The binder covers a mostly helical patch on a DUF4180 domain-containing protein from Alphaproteobacteria, where two helical stretches and their adjoining loops present a mix of hydrophobic, aromatic and charged side chains. It is an 86-residue minibinder that lays four strands against this surface.

Target sequence: MKVVELPKSGPLLSTEADAIDVIGSLYGEDADWIAIPVERMASDVWQLKTRLAGLFVQKLLNYRLHPAFIGDLSAEIAASDALRDYVRECNRRRDVLFVPTRAELDALL

Starting binder: GEKIKIEIEVRVFEKNGKKVYLFVFEFEFPDEGEVVEAYVFIDEDGEIEVHYFDSNGEDYDEDLIDAAKELVEEFEDELEEFVKEQ

A model of the two together, with the target as the first chain:
């Protein structure tokens, strides 16, 4: 399993177009997983009614690139039963992961 | 009878001082109800790398993948010319 990690700073990501940009930026890397610090996502991604999270993630998975979101979403999860359930289901399936640290991601892969 | 629907998006990236063009094809096969995506990377030197993905994952149809490959081959000269003109 090859993991490529995005830097914590950079343009905010939210859309399917942004997912295509991520895919293109990995040209030549042969990555299986893309580790994305949660700070790289626009905050409205975690409001699931926007459909942004689902569409962004599905575009990556269609390319067989698995996102791992690294960081603390406890406040967002506390505010949204839908996000809590989404995160729980992703982690159960293990094709998309939400973990606090890169070390914890590496332990799961 | 089948009319295949084709959508194309383009992106440009810079890797190691060279531009790399990504063309994303979406081929919709109406009779089969499946979508095949082709990610076509072409660099400034004309090197081509293509990846194919079926929307049905594990239940993919190899014949549809082969059809998508044939369609991409029909576009290759036009894509290469597009890259050269940039």
């Amino acid at each position: 399993m090859k993991v490529v990690e995005l830097p914590k700073s950079g343009p905010l990501l939210s859309t399917e177009a942004d997912a295509i940009d991520v895919i293109g930026s990995l040209y030549g890397e042969d990555a299986d997983w893309i580790a994305i610090p949660v700070e790289r996502m626009a905050s409205d991604v975690w409001q699931l009614k926007t459909r942004l999270a689902g569409l962004f993630v599905q575009k990556l998975l269609n390319y067989r690139l698995h996102p791992a979101f690294i960081g603390d979403l406890s406040a967002e999860i506390a505010a949204s039963d839908a996000l809590r359930d989404y995160v729980r289901e992703c982690n159960r399936r293990r094709d998309v992961l939400f973990v606090p640290t890169r070390a914890e991601l590496d332990a799961l892969l | 009878g089948e009319k295949i629907k084709i959508e194309i998006e383009v992106r440009v990236f810079e890797k190691n001082g060279k531009k790399v063009y990504l063309f994303v094809f979406e081929f919709e096969f109406p009779d089969e109800g499946e979508v095949v995506e082709a990610y076509v990377f072409i660099d400034e030197d004309g090197e081509i790398e293509v990846h194919y993905f079926d929307s049905n994952g594990e239940d993919y149809d190899e014949d549809l993948i082969d059809a998508a490959k044939e369609l991409v081959e029909e576009f290759e000269d036009e894509l290469e010319e597009f890259v050269k003109e940039q």

One side of the target patch runs from Ala17 to Tyr27, and the other from Gln58 to Arg64. All structures and outcomes here come from computation, with nothing measured. Each design is compared with the parent, the best design so far, which at first is the starting binder. Edits always refer to the binder.

Q: What do E9L and F53Q do? Glu9, on strand 1, grazes target Ile20, while Phe53, on strand 4, rests against target Asn62, Tyr63 and Arg64.

A: The prediction is essentially unchanged, and the parent stays. Leu9 packs against target Ile20, which binder Arg11 stops touching, and Gln53 keeps Asn62 and Tyr63 but not Arg64. The ring at position 53 may be dispensable, although the two edits could be offsetting each other.

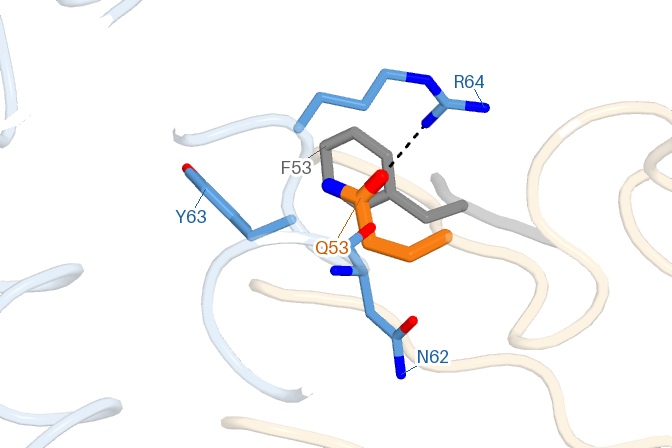
F53Q beside target Asn62, Tyr63 and Arg64, with the old side chain in gray, the new one in orange and the target's residues in blue. The close-ups each come from a single predicted structure, whose polar contacts are dashed; the discussion ignores those that don't recur across predictions.

Q: How do L22F and F41N fare? Leu22, on strand 2, only brushes target Ile20 and Gly24, and Phe41, on strand 3, lies against target Tyr27.

A: They bring a large predicted loss. Phe22 reaches target Ile20, Ile23 and Gly24, and Asn41 still meets Tyr27, but binder Glu49 loses that tyrosine. A small amide may be a poor substitute for a ring there, or Phe22 may crowd the helix.

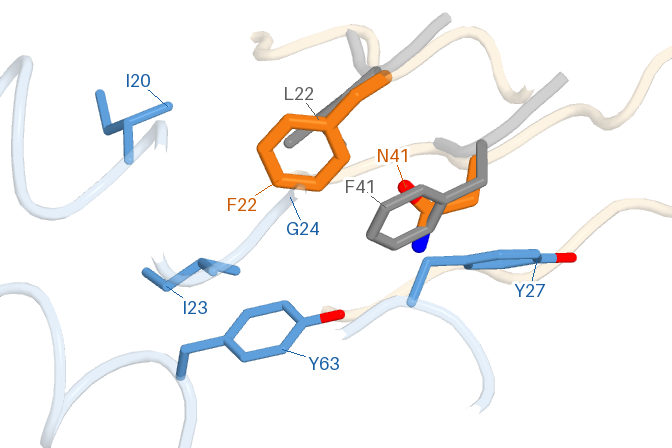
L22F and F41N with target Ile20, Ile23, Gly24, Tyr27 and Tyr63.

Q: What about L22I alone, at the leucine that skims target Ile20 and Gly24?

A: The predicted loss is large. Ile22 packs against target Gly24, and binder Phe13 loses target Ser25, though several contacts appear elsewhere. Branching next to the backbone may alter how the sheet sits on the helix.

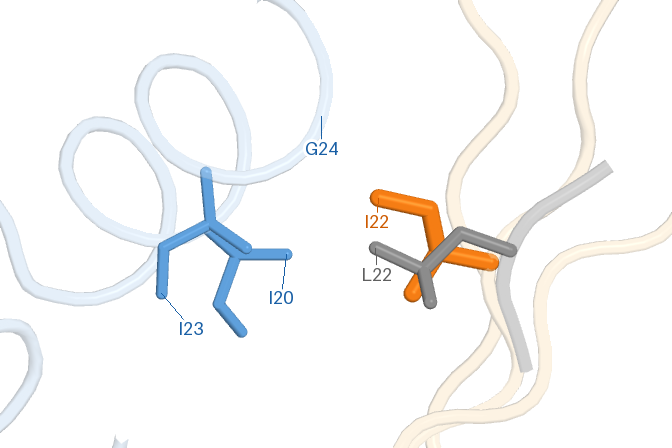
L22I with target Ile20, Ile23 and Gly24.

Q: What follows from E7K, K15R and Y39F? On strand 1, Glu7 has no steady target contact, while Lys15 touches target Tyr27, hydrogen-bonds to the Ser25 backbone and forms a salt bridge with Glu29. Tyr39, on strand 3, meets target Ile23 and Tyr63.

A: A predicted loss follows. Lys7 makes no steady contact either. Arg15 keeps the bridge and bonds to the target backbone at Ser25 and Tyr27, but no longer packs against Tyr27. Phe39 adds target Ile20. The lost packing or the missing hydroxyl could matter, but neither is isolated.

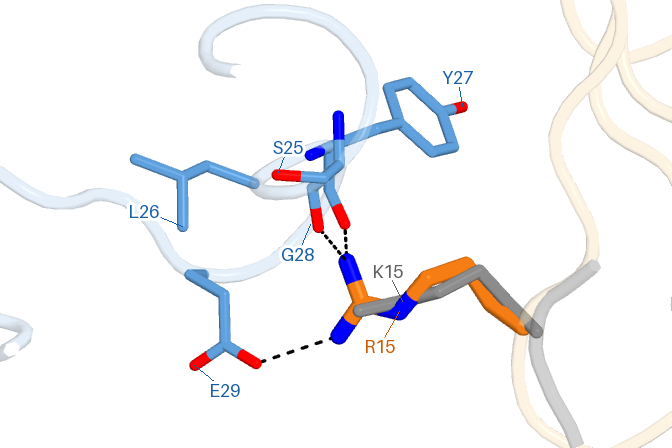
K15R with target Ser25, Leu26, Tyr27, Gly28 and Glu29.

Q: Where do R11M, F13M and E37T lead? On strand 1, Arg11 touches target Ile20 and pairs with Asp21, and Phe13 covers target Asp21, Gly24 and Ser25. Glu37, on strand 3, pairs with target Lys59.

A: They lead to a large predicted loss, with the binder's placement too uncertain to read contacts from. Removing a ring and the charges behind two salt bridges at once may leave too little to orient it.

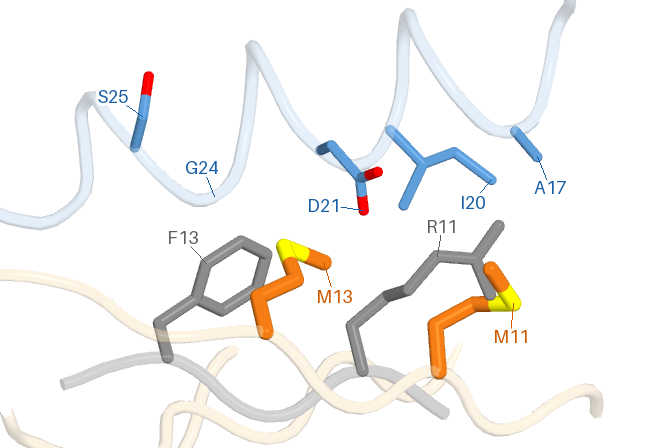
F13M and R11M with target Ala17, Ile20, Asp21, Gly24 and Ser25.

Q: What is the effect of F13L and Y39M? Phe13 spans target Asp21, Gly24 and Ser25, and Tyr39 sits against target Ile23 and Tyr63.

A: This design suffers a large predicted loss. Met39 keeps both partners, but Leu13 holds only target Gly24. Glycine leaves a flat spot on a helix, which a ring probably covers better than leucine does, though the edit at 39 may also contribute.

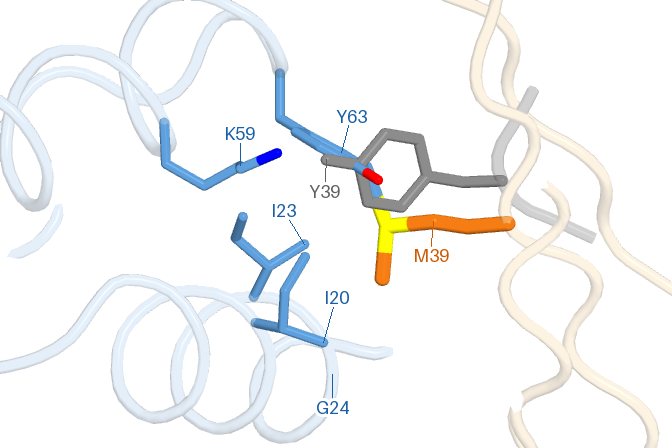
Y39M with target Ile20, Ile23, Gly24, Lys59 and Tyr63.

Q: How does K15I compare with the parent, whose lysine bonds to the target's Ser25 backbone, touches Tyr27 and pairs with Glu29?

A: It gives a predicted gain and becomes the parent. Ile15 drops both polar interactions and simply packs against target Tyr27, while binder Phe41 picks up target Gly24. Exposed salt bridges often earn little in competition with water, so a compact hydrophobic partner for the tyrosine is plausibly worth more.

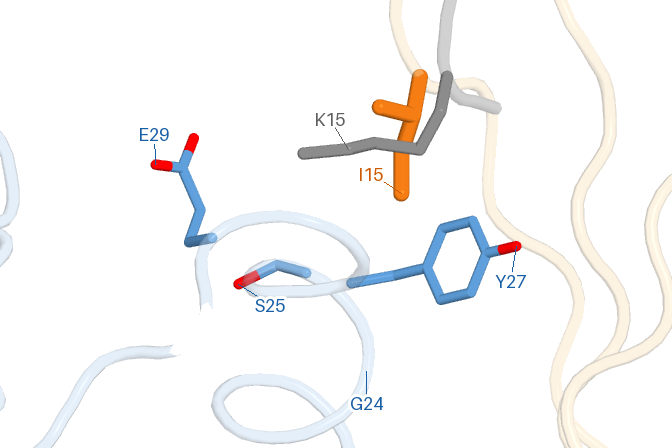
K15I with target Gly24, Ser25, Tyr27 and Glu29.

Q: What comes of F13H, F53A and D54P? Phe13 covers target Asp21, Gly24 and Ser25, Phe53 touches target Asn62, Tyr63 and Arg64, and Asp54, on strand 4, has no steady partner.

A: The result is a predicted gain, and all three edits carry forward. His13 keeps the same three neighbors, Ala53 retains only target Asn62, and Pro54 grazes Asn62 and Arg64. A polar ring may suit the aspartate and serine, and proline may stiffen the strand's end, but the credit cannot be divided.

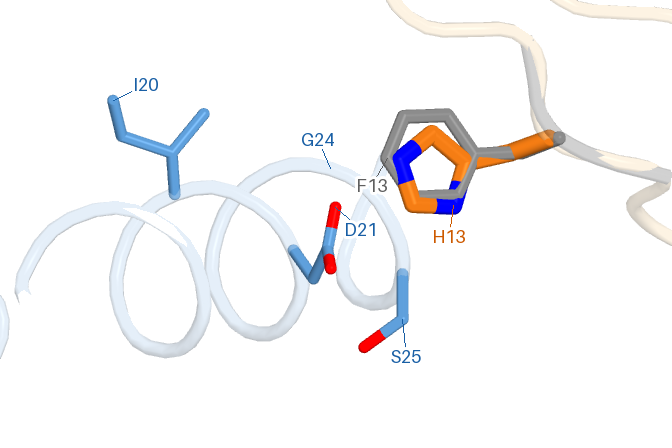
F13H with target Ile20, Asp21, Gly24 and Ser25.

Q: What happens with I15M and E49L, when both Ile15 and strand 4's Glu49 lie against target Tyr27?

A: A large loss is predicted. Both new side chains still touch the tyrosine, and Met15 adds target Ser25, so the contacts do not explain it. Extra flexibility at 15 or the missing charge at 49 could be responsible.

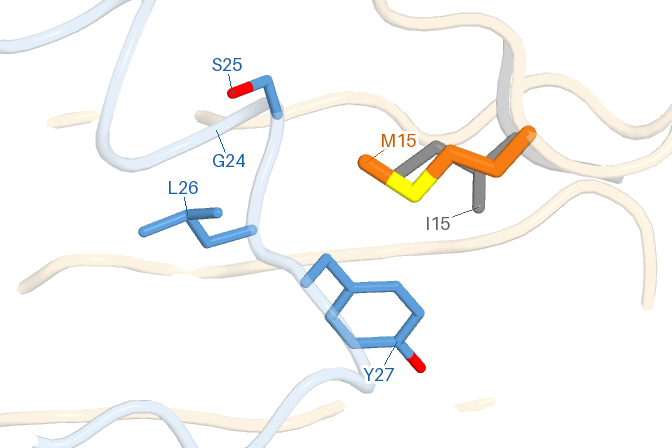
I15M with target Gly24, Ser25, Leu26 and Tyr27.

Q: How does R11F turn out? In this parent, Arg11 bonds to the target's Ala17 backbone, touches Ile20 and forms a salt bridge with Asp21.

A: There is no real predicted change, so Arg11 stays. Phe11 keeps only target Ile20, which binder Tyr39 now reaches too. The bridge is apparently not essential, perhaps because hydrophobic packing makes up for it.

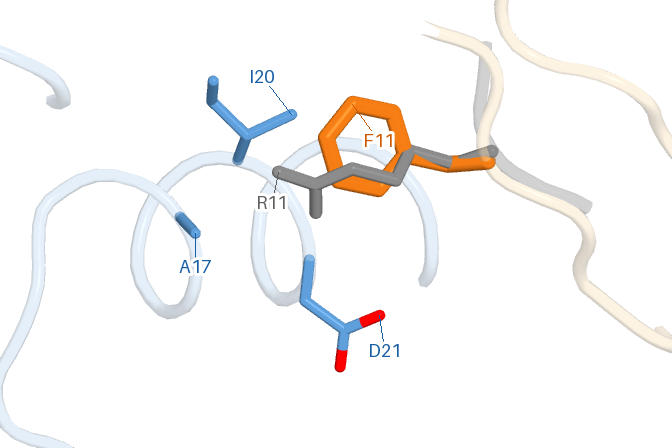
R11F with target Ala17, Ile20 and Asp21.

Q: What does A53E do, where the alanine touches only target Asn62?

A: It causes a large predicted loss, even though Glu53 packs against target Asn62, Tyr63 and Arg64 and forms a salt bridge with the arginine. Phenylalanine and glutamine both fit here in earlier designs, so bulk alone is an unlikely cause. Partly shielding a negative charge from water may cost more than the bridge returns.

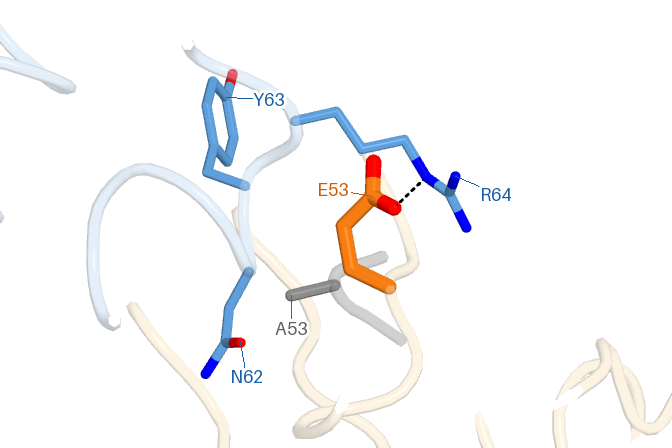
A53E with target Asn62, Tyr63 and Arg64.

Q: And L22M, replacing the leucine that lightly touches target Ile20 and Gly24?

A: The prediction holds about level, and the parent is kept. Met22 packs against both residues. Its unbranched, flexible chain can probably adapt to a space that suits isoleucine poorly, without adding any advantage.

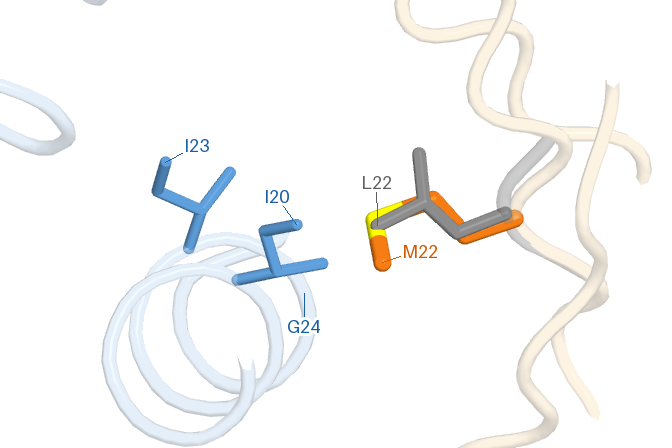
L22M with target Ile20, Ile23 and Gly24.

Q: What results from R11H, I15Q and F41H? Arg11 engages target Ala17, Ile20 and Asp21, Ile15 meets target Tyr27, and Phe41 covers target Gly24 and Tyr27.

A: The outcome is a large predicted loss, and no reliable arrangement of the complex emerges. Two hydrophobic neighbors of target Tyr27 turn polar while position 11 gets shorter, which may weaken both ends of the contact along this helix.

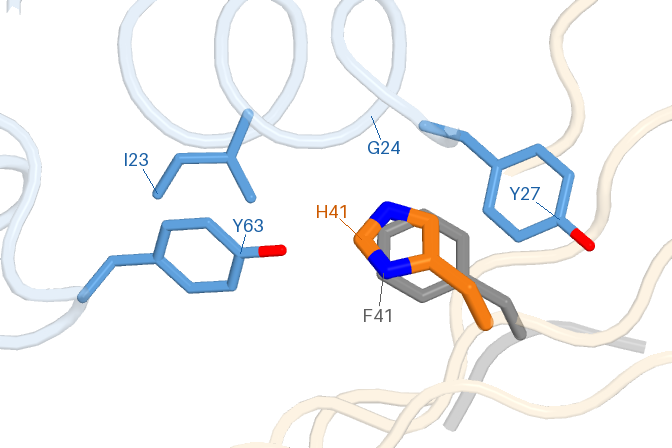
F41H with target Ile23, Gly24, Tyr27 and Tyr63.

Q: How do R11K, V20Y and E49Y perform? Arg11 contacts target Ala17, Ile20 and Asp21, while strand 2's Val20 and strand 4's Glu49 both touch target Tyr27.

A: Together they produce a large predicted loss. Lys11 keeps the salt bridge but not the Ala17 bond. Both new tyrosines reach target Tyr27, yet binder Ile15 loses it and binder His13 loses target Ser25. The added rings may be pushing existing partners aside.

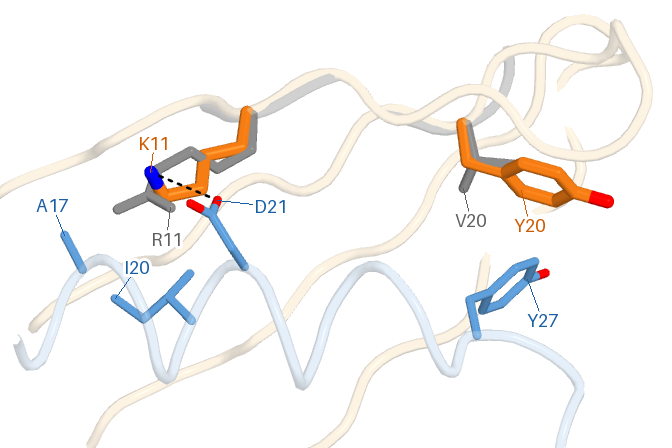
R11K and V20Y with target Ala17, Ile20, Asp21 and Tyr27.

Q: What about E9W and V20M? Glu9 has no steady target contact in this parent, and Val20 rests on target Tyr27.

A: The predicted loss is large. Trp9 takes up target Ile20 as binder Arg11 lets go of it. Met20 keeps target Tyr27, and binder Glu49 gains a hydrogen bond to it, but binder Phe41 loses target Gly24. Either larger side chain might unseat the sheet.

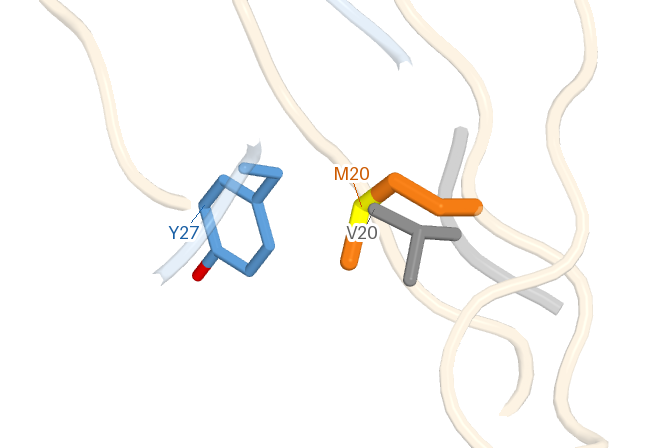
V20M with target Tyr27.

Q: What do I15L, V20L and D43M bring? Ile15 and Val20 pack against target Tyr27, which Asp43, on strand 3, only grazes.

A: They bring a large predicted loss. All three new residues touch the tyrosine, but the binder loses its contacts from Arg11 to the Ala17 backbone, His13 to Ser25 and Phe41 to Gly24. Hydrophobicity alone seems insufficient here. Isoleucine and valine favor strands, and their shapes may also fit better.

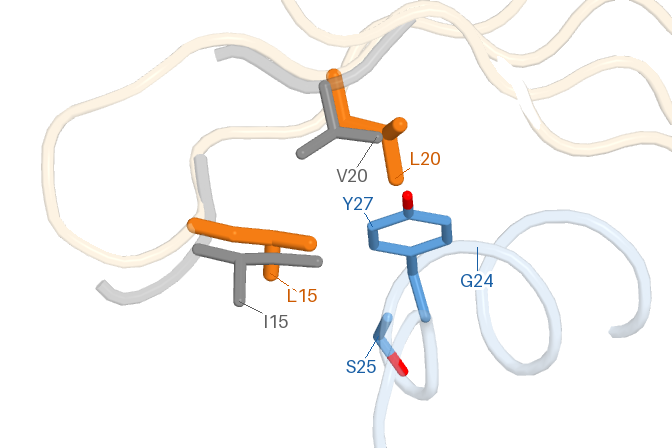
I15L and V20L with target Gly24, Ser25 and Tyr27.

Q: How do Y39L, F41W and A53M work out? Tyr39 contacts target Ile23 and Tyr63, Phe41 contacts target Gly24 and Tyr27, and Ala53 contacts target Asn62.

A: The design takes a large predicted loss. Trp41 adds target Ile23 and a bond to the Gly24 backbone, but Leu39 trades Ile23 for Ile20, and Met53 finds no steady partner. Moving bulk from 39 to 41 may spoil the fit across the middle of the patch.

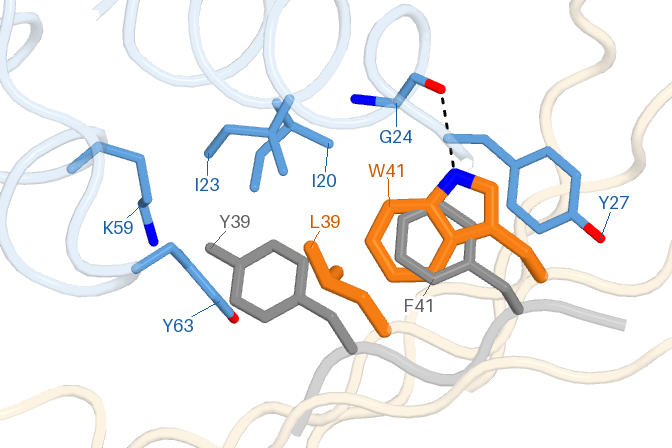
F41W and Y39L with target Ile20, Ile23, Gly24, Tyr27, Lys59 and Tyr63.

Q: What follows from L22F and P54W? Leu22 brushes target Ile20 and Gly24, and Pro54 brushes target Asn62 and Arg64.

A: A large loss is predicted despite the added contacts. Phe22 meets target Ile20, Ile23 and Gly24, while Trp54 packs against target Arg64 and bonds to Asn62, backbone to backbone. Both designs containing Phe22 lose heavily, which suggests crowding, though neither tests it alone.

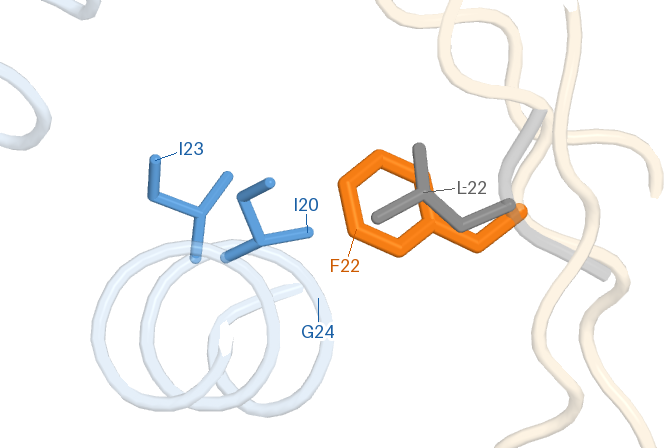
L22F with target Ile20, Ile23 and Gly24.

Q: What is the effect of D43E and S55G? Asp43 just reaches target Tyr27, and Ser55, in a loop, has no steady target contact.

A: The pair yields a predicted gain, and both edits are kept. Glu43, one carbon longer, packs against target Tyr27 and hydrogen-bonds to it. Gly55 only skims target Lys59, but nearby, binder Pro54 gains a backbone hydrogen bond with target Asn62 and binder Glu58 meets target Gln58. Longer reach at 43 and a more pliable loop could each help.

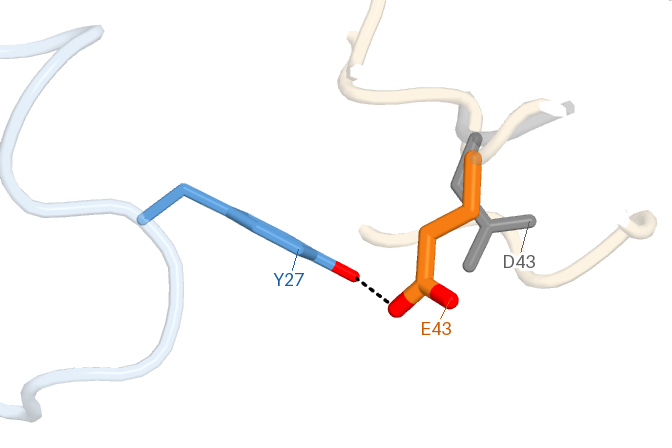
D43E with target Tyr27.

That design is the best overall. It carries K15I, F13H, F53A, D54P, D43E and S55G, with a large predicted gain over the start and a confidently modelled interface.

Final binder: GEKIKIEIEVRVHEINGKKVYLFVFEFEFPDEGEVVEAYVFIEEDGEIEVHYAPGNGEDYDEDLIDAAKELVEEFEDELEEFVKEQ

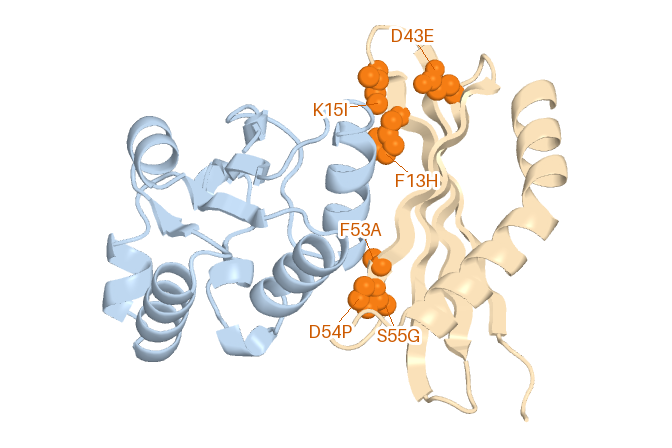
The whole final complex, with the target in pale blue, the binder in pale orange and the side chains that differ from the start as orange spheres.

Q: What does this target want from a binder?

A: The predictions favor a close-fitting cluster around target Tyr27, made of binder Ile15, Val20, Phe41, Glu43 and Glu49. Isoleucine at 15 has the clearest support, as the only gain from a lone edit. Designs that enlarge Val20, replace Phe41 or remove the charge at 49 all show predicted losses, though always alongside other edits.

Along the neighboring helix, the predictions favor a ring at binder position 13 over target Gly24, with histidine in the best design, and Tyr39 spanning target Ile20, Ile23 and Tyr63. Position 11 accepts either arginine, which pairs with target Asp21, or phenylalanine, which packs against Ile20. Position 22 takes leucine or methionine, while isoleucine and probably phenylalanine are best avoided.

On the other side, the best design pairs binder Glu37 with target Lys59, sets His51 against target Tyr63, and uses Ala53, Pro54 and a loop containing Gly55 to make backbone-mediated hydrogen bonds with target Asn62. Glutamate at 53 is disfavored despite its salt bridge. Throughout, extra bulk and extra contacts often come with predicted losses, so side chains that fit without displacing their neighbors look like the better choice.